User: Which surface of this Comamonadaceae restriction endonuclease does the 70-residue minibinder cover?

Target: MQPGLSAQLRRGRPSINADWSISVFDADGSQISLIPSRALARGGIGYVFERFACLDYERRGYVVEQRSSLGYLDRGIDLVADAPGERIFVQCKFTLQSLGPKKIEQLLYAASSFIQQNLIDGANYFDLVVPALEIAFPRNRRNGGRNAAYEAFSARNRLQRSVVLRVVEVPIELPDVLVSGDGV

Starting design: MKLLKKDVRKDKKGRTVVSMLYEDDDLPEHKLMTFLIRLRLRQKGFEVLNYKIYKAKNGKYRAKITARER

This is the structural model for those sequences.
């Protein structure tokens, strides 16, 4: 992943093109960057997803700090979204596969110190943001419930009182070109 | 990435069933793009019934995706 990609994304709004490259536009609608599809596949899509999530929180009225430029120094939190009396600690996870319980434990552990040091006197949330709940947390075929990772996340939420743990879907706007045609 | 084949039919309940075959010479790109295709199909109200990525004899990667209208 290119070191400058996160900085370019913080300056604009990404839009996925028909050839699966991503254009980044400034407020005037001018293209300020173009990200090829192969760069996305080699890590870039994660930063793009963080930007989509950031814009989604901003659209809902939050003031958002993007921390992803810190890399591993972000302490497991990609965004901090603030509104009066409310703070949301956000970890974005663009995953092609379902999440396992070990991964959930790793995510929560990585974030825990930063969250505890930065709680506000008000409502505090931890949002695990994914592009599709059914992919990240597919239902367990035997009992119809969520997979073990989702249940581990829910169990941790019941034991913890200072932060409400949530799983949040932020959809990605995708072009129809790949699925267009009769009957679709 | 390239769409090689698309088949559209109706099941006995009148629901649309789509089968698609994709090909790409770059595995990371292939995995990401076919994931995005499955995501878009779900956004359009389809359930992905079957999904398989494999390496074809020509050395390129293929993905077969079957989805049904909910």
């Amino acid at each position: 992943m290119q070191p400058g990609l996160s900085a370019q994304l913080r300056r604009g709004r990404p839009s996925i093109n028909a050839d699966w490259s991503i254009s980044v536009f400034d407020a005037d609608g001018s293209q300020i960057s173009l990200i090829p599809s192969r760069a996305l596949a080699r890590g870039g899509i994660g930063y793009v997803f963080e930007r989509f999530a950031c814009l989604d929180y901003e659209r809902r009225g939050y003031v958002v700090e993007q921390r992803s430029s810190l890399g591993y120094l972000d302490r497991g939190i990609d965004l901090v979204a603030d509104a009066p009396g409310e703070r949301i600690f956000v970890q974005c996870k663009f995953t092609l596969q379902s999440l396992g319980p070990k991964k959930i434990e790793q995510l929560l552990y990585a974030a825990s110190s930063f969250i505890q040091q930065n709680l506000i006197d008000g409502a505090n949330y931890f949002d695990l943001v994914v592009p599709a709940l059914e992919i990240a947390f597919p239902r367990n075929r035997r009992n119809g419930g969520r997979n073990a990772a989702y249940e581990a996340f829910s169990a941790r939420n019941r034991l913890q009182r200072s932060v409400v743990l949530r799983v949040v879907e932020v959809p990605i706007e995708l072009p129809d070109v790949l699925v267009s045609g009769d009957g679709v | 990435m390239k769409l090689l084949k698309k088949d559209v039919r109706k099941d006995k309940k009148g629901r649309t069933v789509v089968s698609m075959l994709y090909e790409d010479d770059d595995l990371p790109e292939h995995k990401l793009m076919t994931f995005l295709i499955r995501l878009r199909l779900r956004q359009k109200g389809f359930e992905v019934l079957n999904y398989k990525i494999y390496k074809a004899k020509n050395g390129k990667y293929r993905a077969k995706i079957t989805a049904r209208e909910r």

Model: It lays a helix across a largely hydrophobic patch, bordered by an arginine-bearing helix and a loop near the target's C-terminus. All structures and effects on binding here come from computation, not measurement.

User: What does tyrosine in place of Lys44 do to the binder?

Model: Lys44, on the binder's helix, forms a salt bridge with target Asp176. Predicted binding is about unchanged. Tyrosine hydrogen-bonds to Asp176 and the target backbone at Val177 and Leu178, perhaps offsetting the lost charge pair. The starting sequence remains the working design.

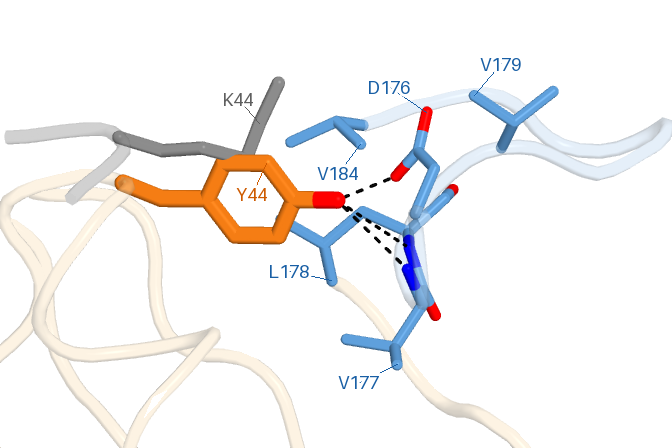
Tyrosine (orange) in place of Lys44 (gray), with target residues including Asp176 and Leu178 in blue. Each close-up shows one of several predicted models, with close polar atoms joined by dashes; the text follows the consensus of the predictions, so the two can differ.

User: And tryptophan in place of Asp26?

Model: This loop aspartate touches target Arg38 and pairs with target Arg42. The variant is predicted to bind about as well, and is set aside. The ring lies against both arginines and target Ala41, so packing may substitute for the salt bridge.

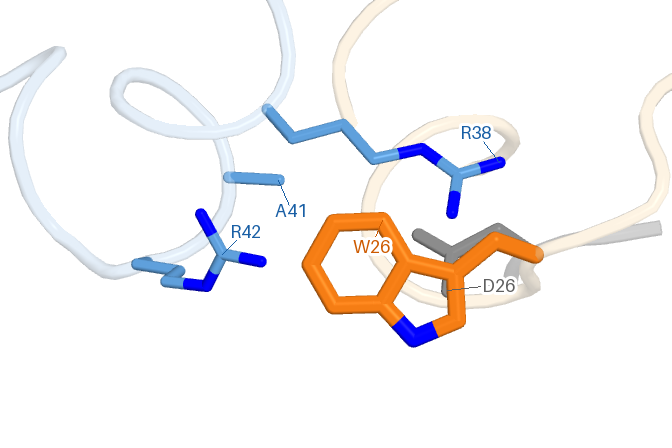
Tryptophan in place of Asp26, with target Arg38, Ala41 and Arg42.

User: Alanine in place of Leu39?

Model: Leu39, in the helix, rests on target Leu174. The modelled interaction holds steady. Alanine makes no lasting contact, suggesting that leucine contributes little at this stage, though it stays.

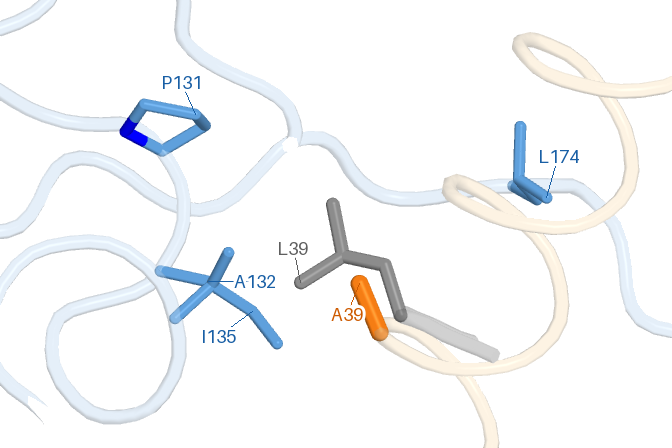
Alanine in place of Leu39, with target Pro131 and Leu174.

User: Lysine in place of Gln43?

Model: This helix glutamine hydrogen-bonds to the backbone of target Ile172. Predicted binding is weaker. Lysine only grazes target Glu169 and Pro171, probably too little to repay the lost bond.

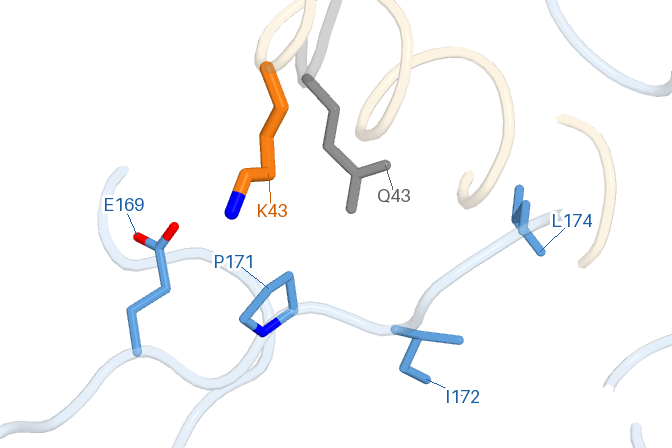
Lysine in place of Gln43, with target Glu169, Pro171 and Ile172.

User: What about arginine in place of Lys44?

Model: The lysine's partner is again target Asp176. Predicted binding hardly moves, so lysine stays. Arginine preserves the salt bridge and reaches target Leu178; the position seems to accept several ways of engaging this loop.

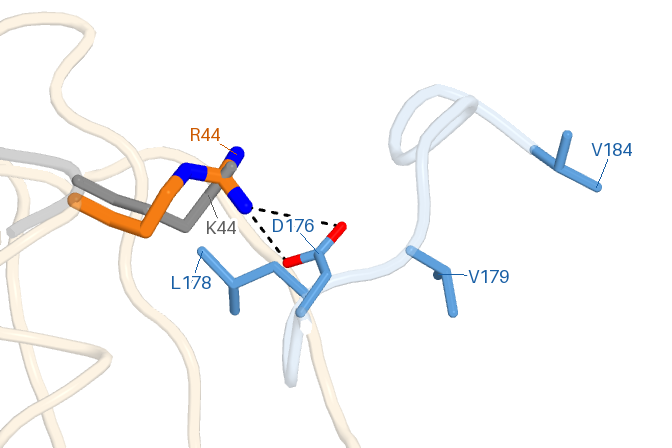
Arginine in place of Lys44, with target Asp176 and Leu178.

User: Isoleucine in place of Met33?

Model: Met33, on the helix, touches target Trp20 and Ser37. This variant is predicted to bind more tightly and becomes the working design. Isoleucine keeps only Trp20, while binder Val18, Leu39 and Arg40 gain contacts. A stiffer, branched side chain may seat the helix better.

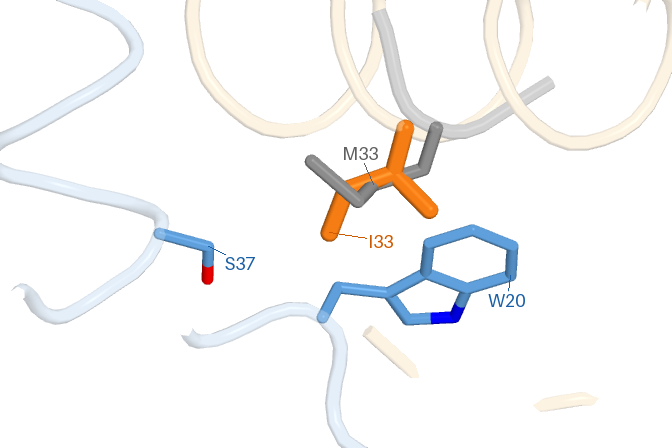
Isoleucine in place of Met33, with target Trp20 and Ser37.

User: Glycine in place of Asp26?

Model: The aspartate still engages target Arg38 and Arg42. The modelled interaction gets weaker. Glycine holds neither, the binder shifts, and its Asp24 and Asp25 lose their salt bridges to target Arg38. Since tryptophan is tolerated, the likely cause is lost packing or a floppier loop, more than charge alone.

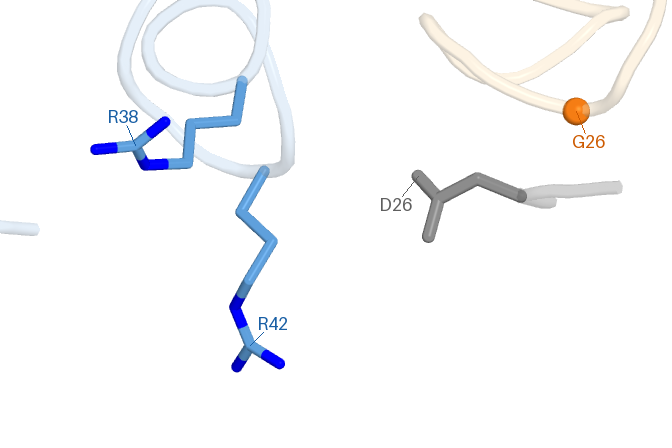
Glycine in place of Asp26, with target Arg38 and Arg42.

User: Phenylalanine in place of Leu32?

Model: This helix leucine nestles among target Leu40, Ala41, Ile45 and Phe94. Predicted binding is much the same, and leucine is retained. The ring keeps all but Phe94, which binder Leu39 picks up, so the rearrangements may cancel out.

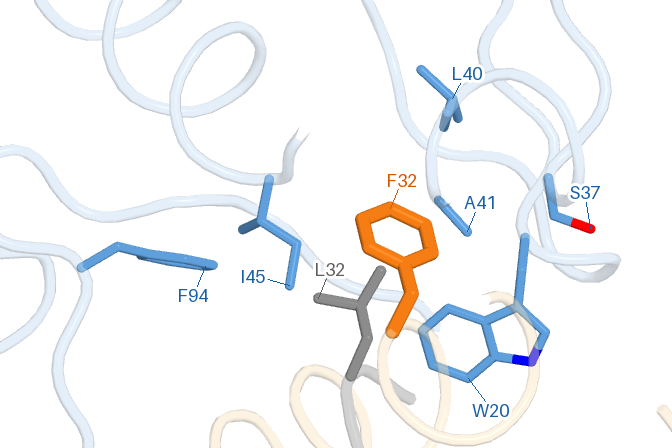
Phenylalanine in place of Leu32, with target Leu40, Ala41, Ile45 and Phe94.

User: How about tryptophan in place of Phe35?

Model: Phe35, mid-helix, covers target Phe94, Thr95, Leu96 and Ile135. The variant is expected to be a comparable binder and is not adopted. Tryptophan covers similar ground and hydrogen-bonds to the Leu96 backbone; apparently either aromatic ring serves.

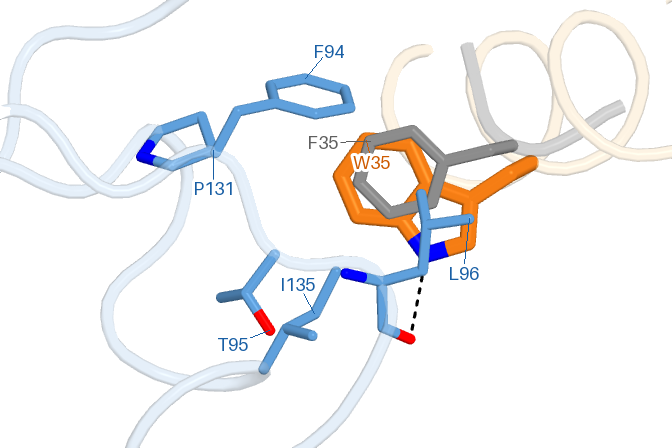
Tryptophan in place of Phe35, with target Phe94, Leu96 and Ile135.

User: Tyrosine in place of the binder's Arg42?

Model: That helix arginine leans on target Ile135. Predicted binding is improved, and the mutation joins the working design. Tyrosine lies against target Ala132, Glu134 and Ile135, hydrogen-bonding to Glu169 and the backbone of Leu133 and Glu134. It may fit this partly nonpolar edge better than arginine.

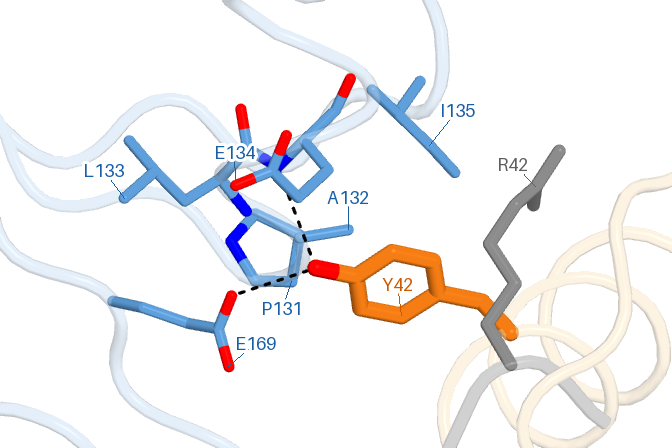
Tyrosine in place of Arg42, with target Ala132, Glu134, Ile135 and Glu169.

User: Then alanine in place of Tyr42?

Model: Tyrosine spans target Ala132 to Ile135 and reaches Glu169. Without it, predicted binding is essentially unchanged. Alanine touches only Ile135, so the earlier gain may owe more to removing arginine than to tyrosine's hydrogen bonds. The working design keeps tyrosine.

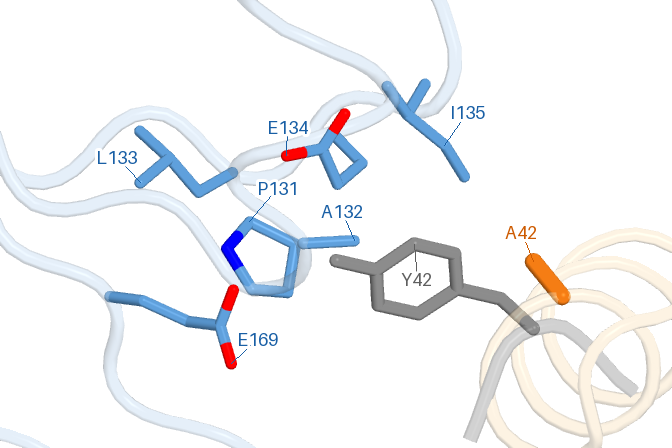
Alanine in place of Tyr42, with target Ile135 and Glu169.

User: Methionine in place of Leu3?

Model: Leu3, on the first strand, has no stable contact with the target. The modelled interaction stays level, and leucine remains. Methionine finds no partner either, which probably explains the indifference.

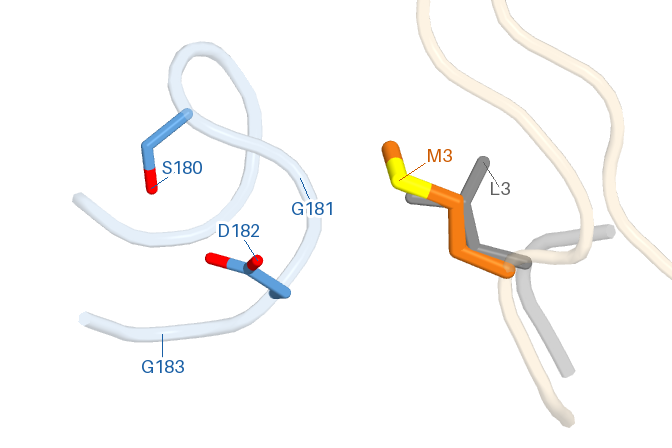
Methionine in place of Leu3, with target Ser180 through Gly183.

User: Glutamate in place of Asp25?

Model: This loop aspartate pairs with target Arg38. Predicted binding is similar, so the mutation is dropped. Glutamate makes the same salt bridge, suggesting that either length of acid can reach.

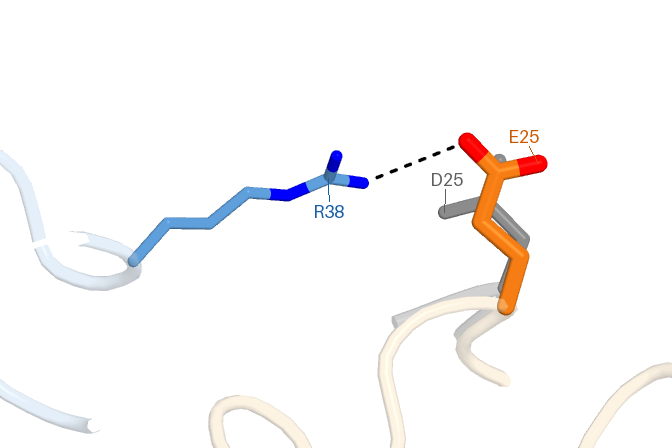
Glutamate in place of Asp25, with target Arg38.

User: Phenylalanine in place of Leu39?

Model: In the working design, Leu39 now touches target Phe94, Leu96, Pro131, Ile172 and Leu174. The variant is expected to be a weaker binder. The ring gains target Ala132 but loses Phe94, Leu96 and Pro131. Given the tolerance for alanine in the starting design, excess bulk is the likely trouble.

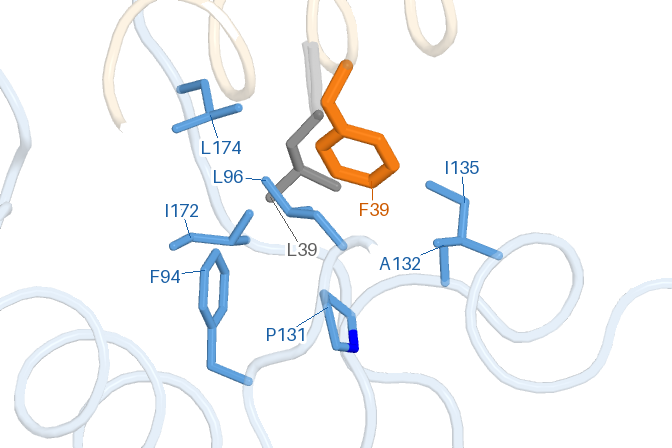
Phenylalanine in place of Leu39, with target Phe94, Leu96, Ile172 and Leu174.

User: Asparagine in place of His30?

Model: His30, early in the helix, makes no persistent contact with the target. Predicted binding is stronger, and the mutation is carried forward. Asparagine makes none either, so the contacts do not explain the gain.

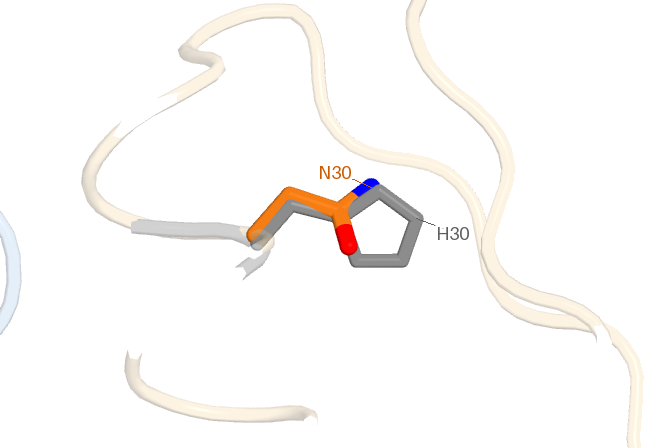
Asparagine in place of His30, with no target residue near enough to draw.

User: Isoleucine in place of Arg40?

Model: This helix arginine runs along the target loop from Leu174 to Val177. Predicted binding is reduced. Isoleucine touches target Trp20 and keeps Leu174, but seems too short to follow the rest of the loop.

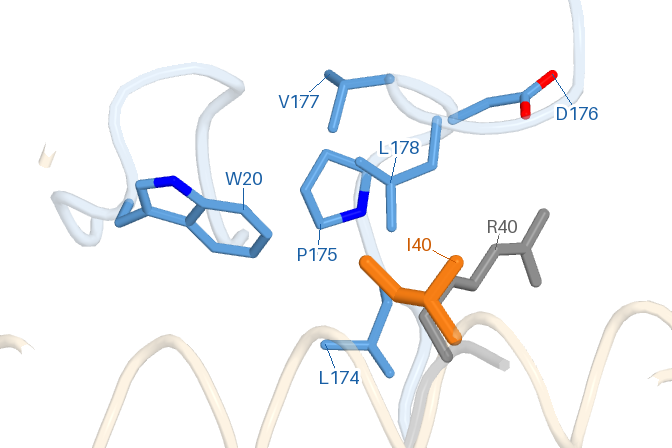
Isoleucine in place of Arg40, with target Trp20 and Leu174 through Leu178.

User: Phenylalanine in place of Val8?

Model: Val8, on the first strand, has no regular partner on the target. There is little change in predicted binding, and valine stays. The ring reaches target Leu178, but binder Val18 loses that contact and Lys44 loses its salt bridge, plausibly an even trade.

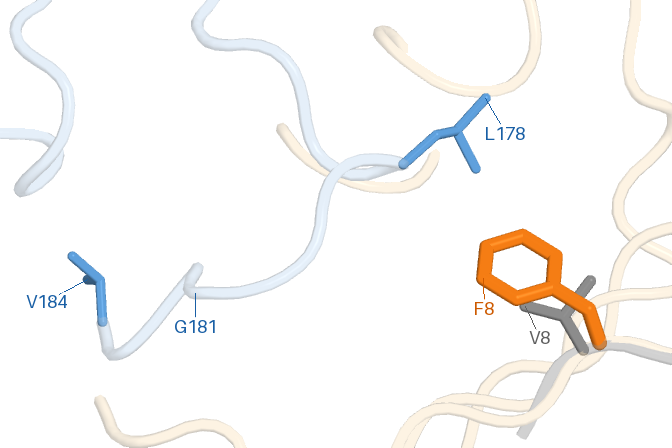
Phenylalanine in place of Val8, with target Leu178, Gly181 and Val184.

User: Which design comes out best overall?

Model: The one with isoleucine in place of Met33, tyrosine in place of Arg42 and asparagine in place of His30. It is predicted to bind far more tightly than the start, with a confidently modelled interface.

Final design: MKLLKKDVRKDKKGRTVVSMLYEDDDLPENKLITFLIRLRLYQKGFEVLNYKIYKAKNGKYRAKITARER

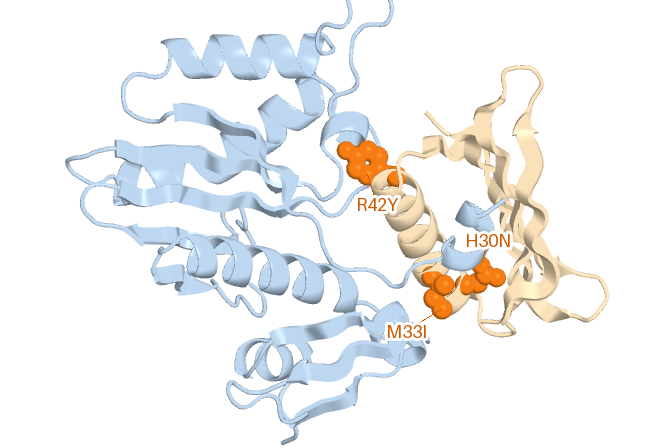
The whole final complex, with the target pale blue, the binder pale orange and the mutated side chains as orange spheres.

User: So what does this target want from a binder?

Model: The predictions favor a hydrophobic helix face: isoleucine at binder position 33 against target Trp20, leucine or phenylalanine at 32, an aromatic ring at 35, and leucines at 36 and 39 by target Phe94 and Leu174. Position 42 takes tyrosine or alanine over arginine, and 30 takes asparagine over histidine for unclear reasons.

At the edges, they favor an acidic binder loop facing target Arg38 and Arg42, with aspartate or tryptophan at 26. Binder Arg40 follows the target's C-terminal loop and Gln43 bonds to its backbone, while lysine, arginine or tyrosine serves at 44. The choices to avoid, all predicted to weaken binding, are glycine at 26, phenylalanine at 39, isoleucine at 40 and lysine at 43.